A tryptophan on a β-strand, flanked by leucines and valines, is the landmark of this site on nitrogen regulatory protein P-II from Thermanaerothrix. Experiments played no part here, so all structures and binding effects are computational predictions.

Target sequence: MYLVLMVVDDERFVDPLLTRWEQAGVSGVTIVESTGWARRSRKRPLALRYLYGQSGGREVLGNYTLLAIVPDEVMARRCLEEAEALIGDLDQPDTGVFAAWPLALAKGVPLRLADEG

Starting binder, a 94-residue minibinder: SPEQDEKIRKLIRVFRNRAENLQEILEELREDDESTEEKIKIIKAKIEYSEIMMAVMSSFLEYIKNPELREELKKVKKEFKELKDAFEELLKQQ

Computed backbone of the complex, before any changes:
Amino acid sequence: MYLVLMVVDDERFVDPLLTRWEQAGVSGVTIVESTGWARRSRKRPLALRYLYGQSGGREVLGNYTLLAIVPDEVMARRCLEEAEALIGDLDQPDTGVFAAWPLALAKGVPLRLADEG
Amino acid sequence: SPEQDEKIRKLIRVFRNRAENLQEILEELREDDESTEEKIKIIKAKIEYSEIMMAVMSSFLEYIKNPELREELKKVKKEFKELKDAFEELLKQQ
Repeated sequence: MYLVLMVVDDERFVDPLLTRWEQAGVSGVTIVESTGWARRSRKRPLALRYLYGQSGGREVLGNYTLLAIVPDEVMARRCLEEAEALIGDLDQPDTGVFAAWPLALAKGVPLRLADEG
Repeated sequence: SPEQDEKIRKLIRVFRNRAENLQEILEELREDDESTEEKIKIIKAKIEYSEIMMAVMSSFLEYIKNPELREELKKVKKEFKELKDAFEELLKQQ
């Protein structure tokens, strides 16, 4: 079992990436955004209202973090491949961050915002 | 390995940037003296976000071998704890 973390700098890639991961057999992706309470939301986060009205509309605070638990390293690497096929080389600036690491036990995972696929 | 450590540093910077984002949101919410239902929902969402990010960082700490990087990540996790506590206090004031 691997925890997969993907930070997406451009929100326009969030929905297409979720679609690619779902088609690859990844289920239960949690979207953790600046508002923190939106489940698999494709709508503008409520925090943007405060940022826009208070700080002049800075979008830099709208980054999205995607969390998934996948069965093995093969699936984790597939998640990376799908992300790079969509967004491009993640080693380039202003694209995103991908990381995955093994979980010793995958029951009681602290993914309170987990979404049903 | 030095390549692995650099990737870990990049991820720690991501977590740190998210903590800075939360600090800015906290300051904006403190300056807003209206206690709307929308504001309360945002505060509750930030508490939950902080909890999730702390749990993610705790899981990540198990796999960091470089003690300097472990301490850096522990500091960022502590920043999220302090932010969570501050959002909880703000919620009580609403």

Binder Leu11, Val56, Phe60 and Tyr63 initially gathered around target Trp101, to which binder Ser59 was hydrogen-bonded. A separate patch of the binder rested on target Tyr50. Each round edited the best binder so far, called the parent sequence.

## Round 1: Glu24Asn

Glu24, in the binder's first helix, had no lasting contact with the target. Its replacement by asparagine was predicted to leave binding essentially unchanged. Asn24 met target Gln54 in a shifted pose, without evident benefit, and the edit was not kept.

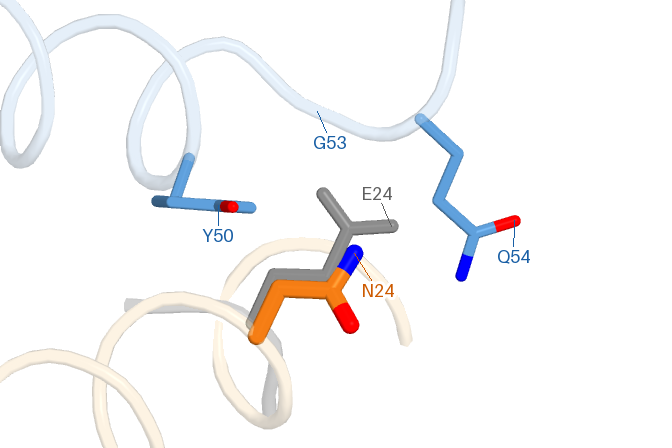
Glu24Asn near target Tyr50 and Gln54, with the old binder laid onto the new pose; old side chains are gray, new ones orange and target residues blue. Each close-up shows one of several predicted models, with close polar atoms joined by dashes; the text follows the consensus of the predictions, so the two can differ.

## Round 2: Val14Lys

Binder Val14, also in the first helix, lay against target Val97. Lysine was predicted to destabilize the complex severely and was discarded. No reliable pose emerged, plausibly because a long, charged side chain suited this nonpolar surface poorly.

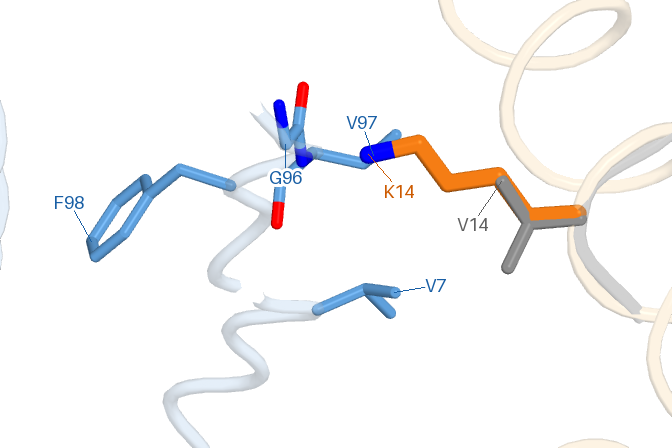
Val14Lys, laid onto the earlier pose, near target Val7 and Val97.

## Round 3: Ser59Phe

From the second helix, binder Ser59 hydrogen-bonded to target Trp101. Phenylalanine was expected to hurt greatly, so serine stayed. The variant could not be placed with confidence; the ring lacked serine's hydroxyl and probably needed more room than was available.

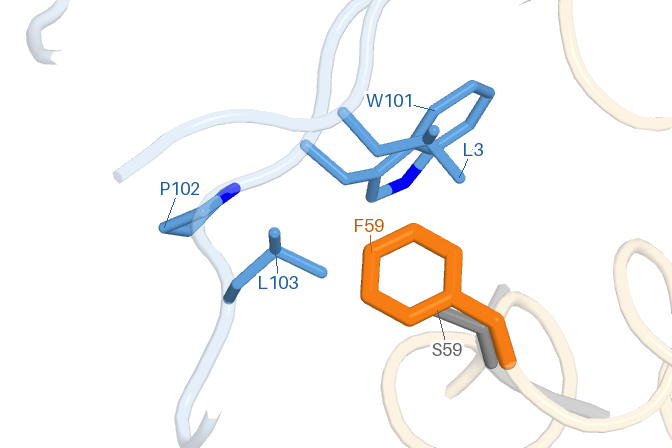
Ser59Phe with target Leu3, Trp101 and Leu103.

## Round 4: Lys46Arg

Binder Lys46, in the second helix, only grazed target Ser34. Arginine made no appreciable predicted difference and was not adopted. It brushed target Glu33 instead, so one marginal contact had replaced another at the same charge.

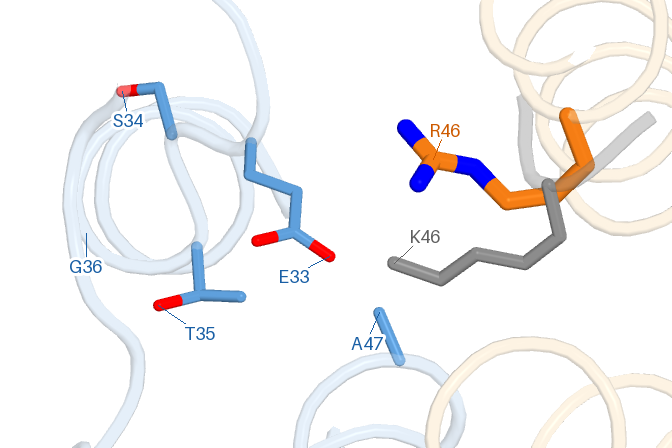
Lys46Arg beside target Glu33 and Ser34.

## Round 5: Ile42Phe

Binder Ile42, in the second helix, rested on target Ala47 and Tyr50. Phenylalanine was predicted to strengthen binding and entered the parent sequence.

The pose shifted, with Phe42 now against target Trp37 and Arg40. Binder Leu29 and Asp32 left target Tyr50, while binder Glu28 gained a hydrogen bond to the backbone of target Trp37. An aromatic ring likely offered a better face to the indole and the arginine side chain than isoleucine could.

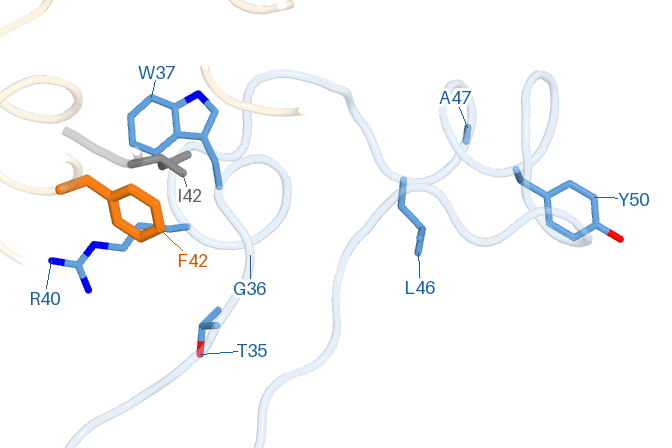
Ile42Phe among target Trp37, Arg40, Ala47 and Tyr50.

## Round 6: Tyr49Asp

Farther along that helix, binder Tyr49 leaned on target Val32. Aspartate was predicted to stabilize the complex and was carried forward.

Asp49 still touched target Val32. Binder Arg18 traded its hydrogen bond with target Asn63 for one to the backbone of target Glu33, and binder Asn21 bonded to the backbone of target Ser34. Since a carboxylate is no natural partner for valine, the gain may have come from a smaller side chain letting the first helix settle.

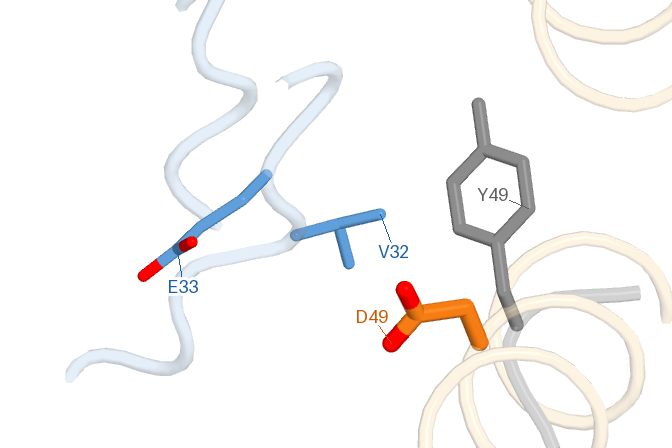
Tyr49Asp next to target Val32 and Glu33.

## Round 7: Glu6Arg and Asp49Tyr

Binder Glu6 made no consistent contact, and Asp49 touched target Val32. Together, the edits were expected to hurt substantially, and both were dropped.

Arg6 engaged nothing, Tyr49 again met target Val32, and the backbone hydrogen bonds gained in round 6 disappeared. That reversal pointed to tyrosine's bulk, although Arg6 may have contributed.

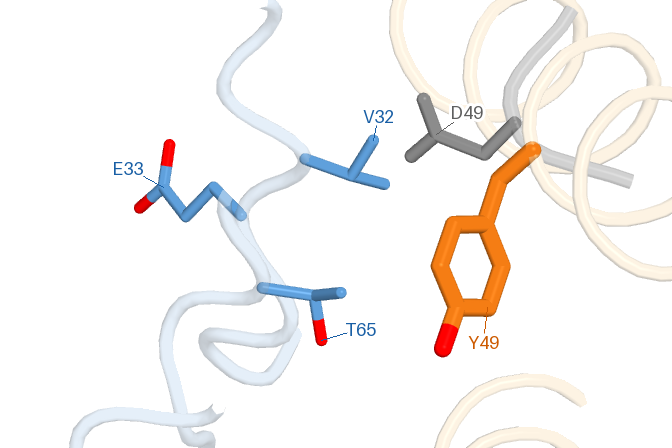
Asp49Tyr near target Val32, Glu33 and Thr65.

## Round 8: Glu28Arg

Binder Glu28 hydrogen-bonded from the first helix to the backbone of target Trp37. With arginine, binding was predicted to weaken, so glutamate was retained.

Arg28 lay on target Tyr50 in an altered pose, and the hydrogen bonds from binder Asn21 to target Ser34 and binder Asp32 to target Trp37 were lost. Arginine cannot replace a carboxylate as an acceptor, which probably loosened this region.

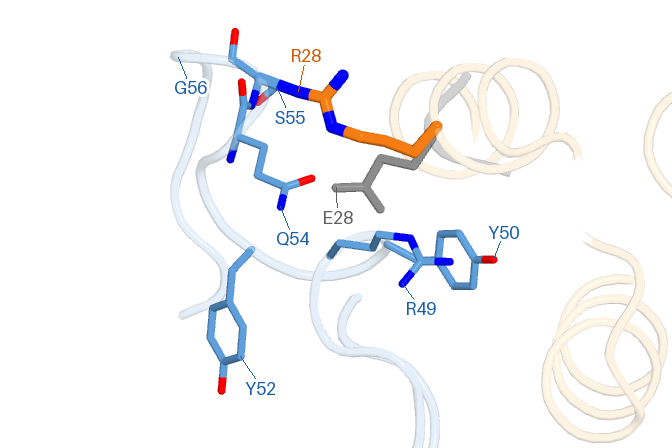
Glu28Arg near target Tyr50 and Gln54, with the old binder laid onto the new pose.

## Round 9: Glu3Lys and Tyr63His

Binder Glu3 had no regular partner, whereas Tyr63, in the second helix, covered target Trp101 and Pro102. The pair was expected to help, and both joined the parent sequence.

Lys3 remained unengaged. His63 preserved the ring contacts and added a hydrogen bond to the backbone of target Pro102, while binder Glu31 formed a salt bridge with target Arg44. Histidine's compact, polar ring offered a plausible explanation, but neither edit was tested alone.

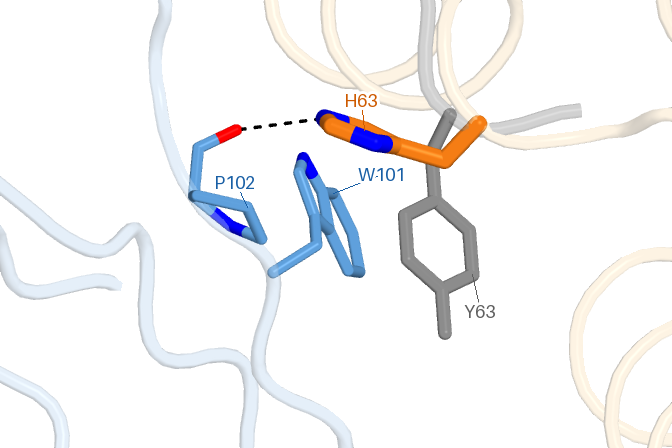
Tyr63His against target Trp101 and Pro102.

## Round 10: Arg18Gln, Glu31Ala, Ala45Glu and Glu62Pro

Binder Arg18 bonded to the backbone of target Glu33, and binder Glu31 paired with target Arg44. Binder Ala45 had no stable contact, and Glu62 skimmed target Ala104. The combination was predicted to strengthen binding and was kept in full.

Gln18 hydrogen-bonded to target Thr65, Glu45 formed a salt bridge with target Arg40, and Ala31 and Pro62 had no lasting partners. Binder Lys46 now bonded to the backbone of target Glu33. The new charge pair beside binder Phe42 may have helped, though credit could not be divided among the edits.

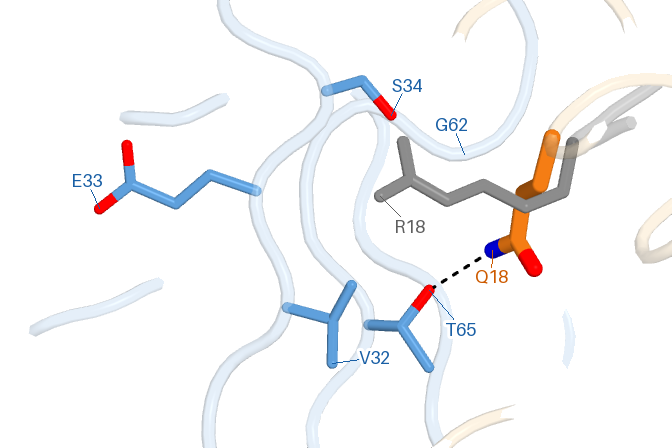
Arg18Gln near target Glu33 and Thr65.

## Round 11: Leu11Glu and Phe15Ser

In the first helix, binder Leu11 contacted target Trp101 and binder Phe15 contacted target Leu5. Their joint replacement was predicted to weaken binding sharply and was rejected.

Glu11 sat against target Ala99, and Ser15 made no steady contact. Presenting polar groups to hydrophobic strands probably sacrificed packing, with each edit's share unknown.

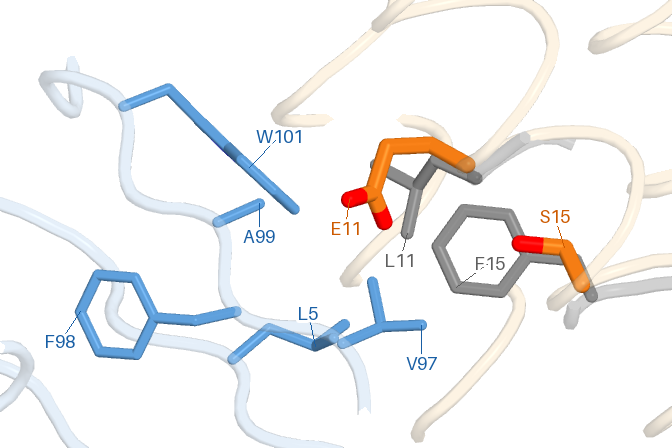
Leu11Glu and Phe15Ser facing target Leu5, Ala99 and Trp101.

## Round 12: Phe42Leu, Val56Leu, Ser58Trp and Ser59Phe

Binder Phe42 lay on target Trp37 and Arg40, and binder Val56 on target Leu3, Leu67 and Trp101. Binder Ser58 had no fixed partner, while Ser59 bonded to target Trp101. The set was predicted to destabilize the complex greatly, and none of it was retained.

No dependable pose was found. Ser59Phe had done the same alone in round 3, so little could be inferred about the other edits.

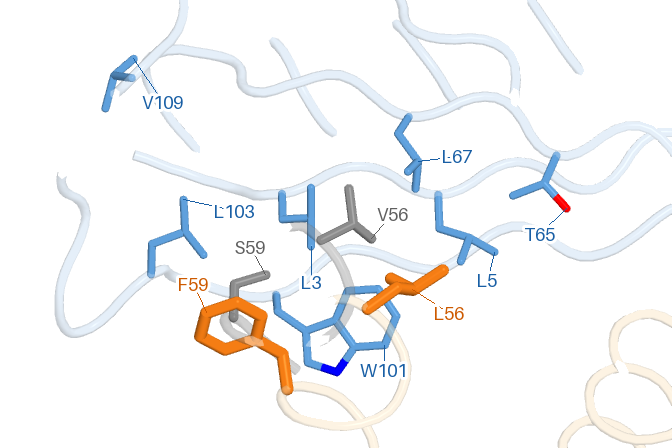
Val56Leu and Ser59Phe near target Leu3, Leu67 and Trp101.

## Round 13: Gln18Leu

Binder Gln18 hydrogen-bonded to target Thr65. Predicted binding was about the same with leucine, and the parent sequence stood. Leu18 settled against target Val32, suggesting that nonpolar contact could compensate for the lost bond.

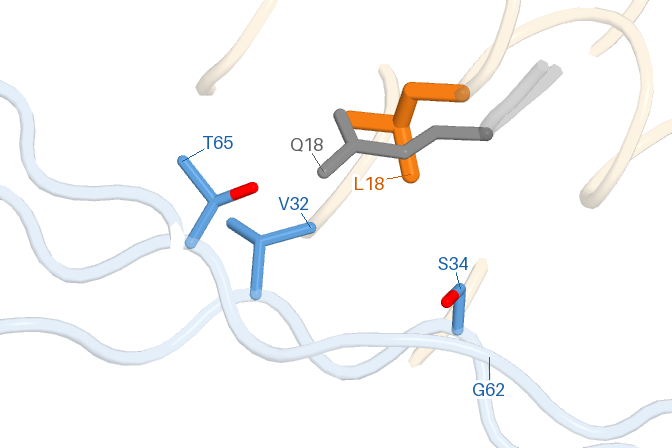
Gln18Leu with target Val32 and Thr65.

## Round 14: Ser59Asp

Binder Ser59 made hydrogen bonds with target Trp101, including one through the backbone. Aspartate was expected to hurt and was set aside.

Asp59 touched target Leu103 but lacked those bonds, and binder Leu11 and Val14 lost their respective contacts with target Trp101 and Val97. Because a small acid and a large aromatic both fared worse, the position seemed to need serine's compact, neutral hydroxyl.

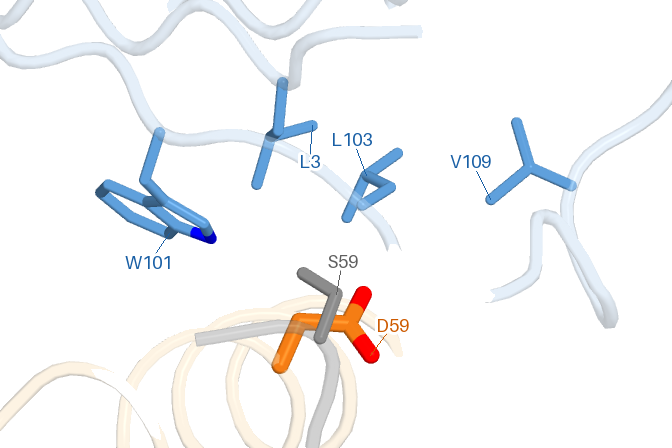
Ser59Asp near target Trp101 and Leu103.

## Round 15: Leu29Phe, Lys39Asn, Lys46Tyr and Ser59Arg

Binder Leu29 and Lys39 both touched target Trp37. Binder Lys46 bonded to the backbone of target Glu33, and binder Ser59 to target Trp101. These edits were predicted to weaken binding drastically and were not kept.

The binder had no trustworthy placement. Arginine at position 59 was a likely contributor, given the earlier substitutions there, but the other edits could not be excluded.

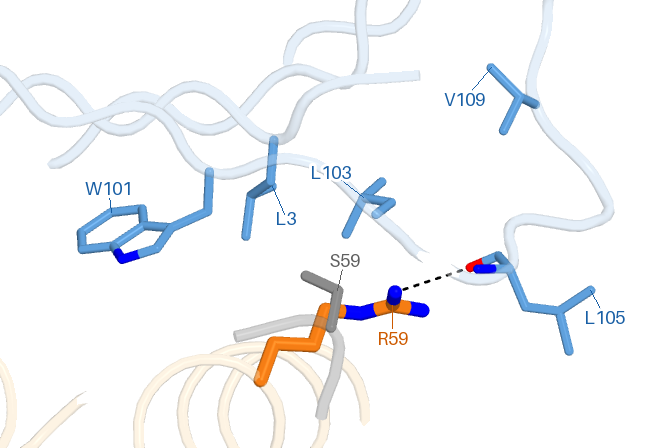
Ser59Arg near target Trp101, Leu103 and Val109.

## Round 16: Asn21Asp and Asp33Pro

Binder Asn21 bonded to the backbone of target Ser34, while Asp33, in the binder's loop, had no persistent contact. The pair was expected neither to help nor to hurt, and was not adopted. Asp21, similar in shape to asparagine, still hydrogen-bonded to target Ser34, and Pro33 stayed unengaged.

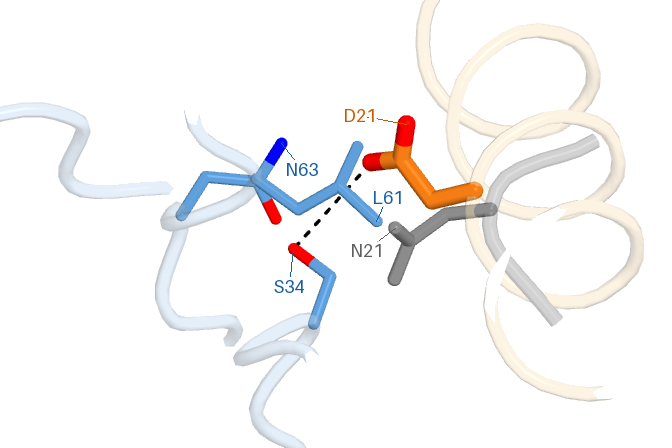
Asn21Asp beside target Ser34.

## Round 17: Glu24Asn and Glu34Asn

Binder Glu24 lacked a steady partner, and Glu34, in the loop, formed a salt bridge with target Lys43. The predicted stability of the complex scarcely moved, and the parent sequence was retained.

Neither asparagine engaged the target, and binder Asp32 also lost its bridge to target Lys43. These charge pairs apparently contributed little, perhaps because water competed for them.

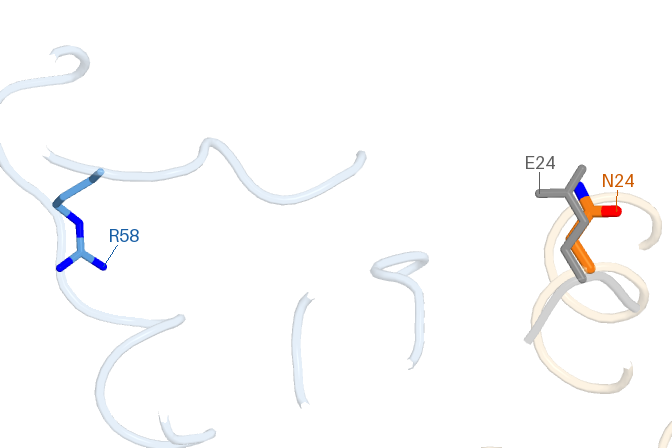
Glu24Asn near target Arg58.

## Round 18: Glu38Met

Binder Glu38, early in the second helix, lay against target Trp37. Methionine had no clear effect on predicted binding and was not carried forward. It touched target Trp37 and Ser41, suggesting that either long side chain could supply the contact.

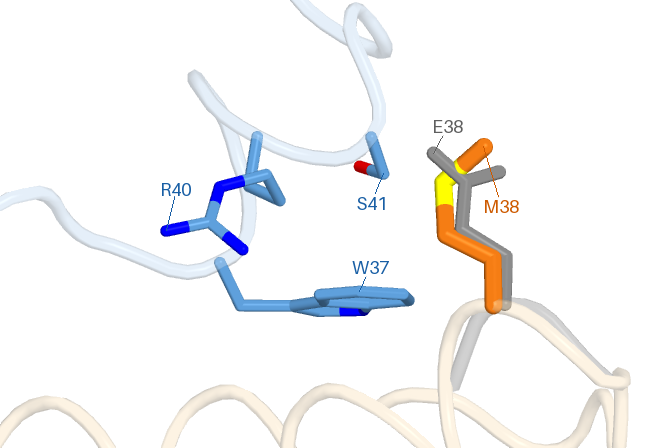
Glu38Met with target Trp37 and Ser41.

## Round 19: Asn17Glu

Binder Asn17, in the first helix, made glancing contact with target Leu61. Glutamate was predicted to be about neutral and was not kept. Glu17 found no lasting partner, consistent with a peripheral position. Binder Val14 lost contact with target Val97, and binder Lys46 approached the like-charged target Arg40, without evident cost.

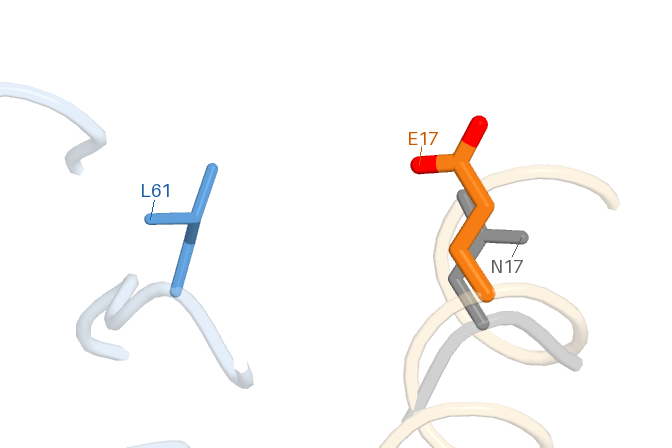
Asn17Glu near target Leu61.

## What the predictions favored

The best design was the parent sequence from round 10, carrying Glu3Lys, Arg18Gln, Glu31Ala, Ile42Phe, Ala45Glu, Tyr49Asp, Glu62Pro and Tyr63His. It was predicted to bind far more strongly than the starting binder, with a confidently modelled interface.

Final sequence: SPKQDEKIRKLIRVFRNQAENLQEILEELRADDESTEEKIKFIKEKIEDSEIMMAVMSSFLPHIKNPELREELKKVKKEFKELKDAFEELLKQQ

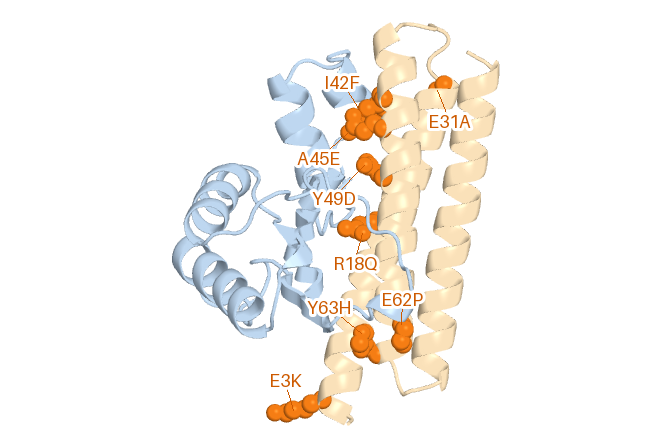
The final complex, with the target in pale blue, the binder in pale orange and side chains that differ from the start as orange spheres.

The predictions favored a binder that gripped both target tryptophans. Around target Trp101 and the neighboring strands, this meant nonpolar side chains at binder positions 11, 14, 15, 56 and 60, serine at 59 and, less certainly, histidine at 63. At target Trp37 and Arg40, it meant an aromatic ring at binder position 42 and a hydrogen-bond acceptor at 28, possibly aided by glutamate at 45. Between these patches, a short side chain at binder position 49 appeared to let polar groups reach the target backbone at Glu33 and Ser34.

Binder positions 17, 18, 21, 24, 34 and 38 tolerated the replacements tried. The changes to avoid, according to the predictions, were charged or polar groups in the hydrophobic patch at binder positions 11, 14 and 15, arginine at 28, tyrosine at 49, and bulk or charge at 59.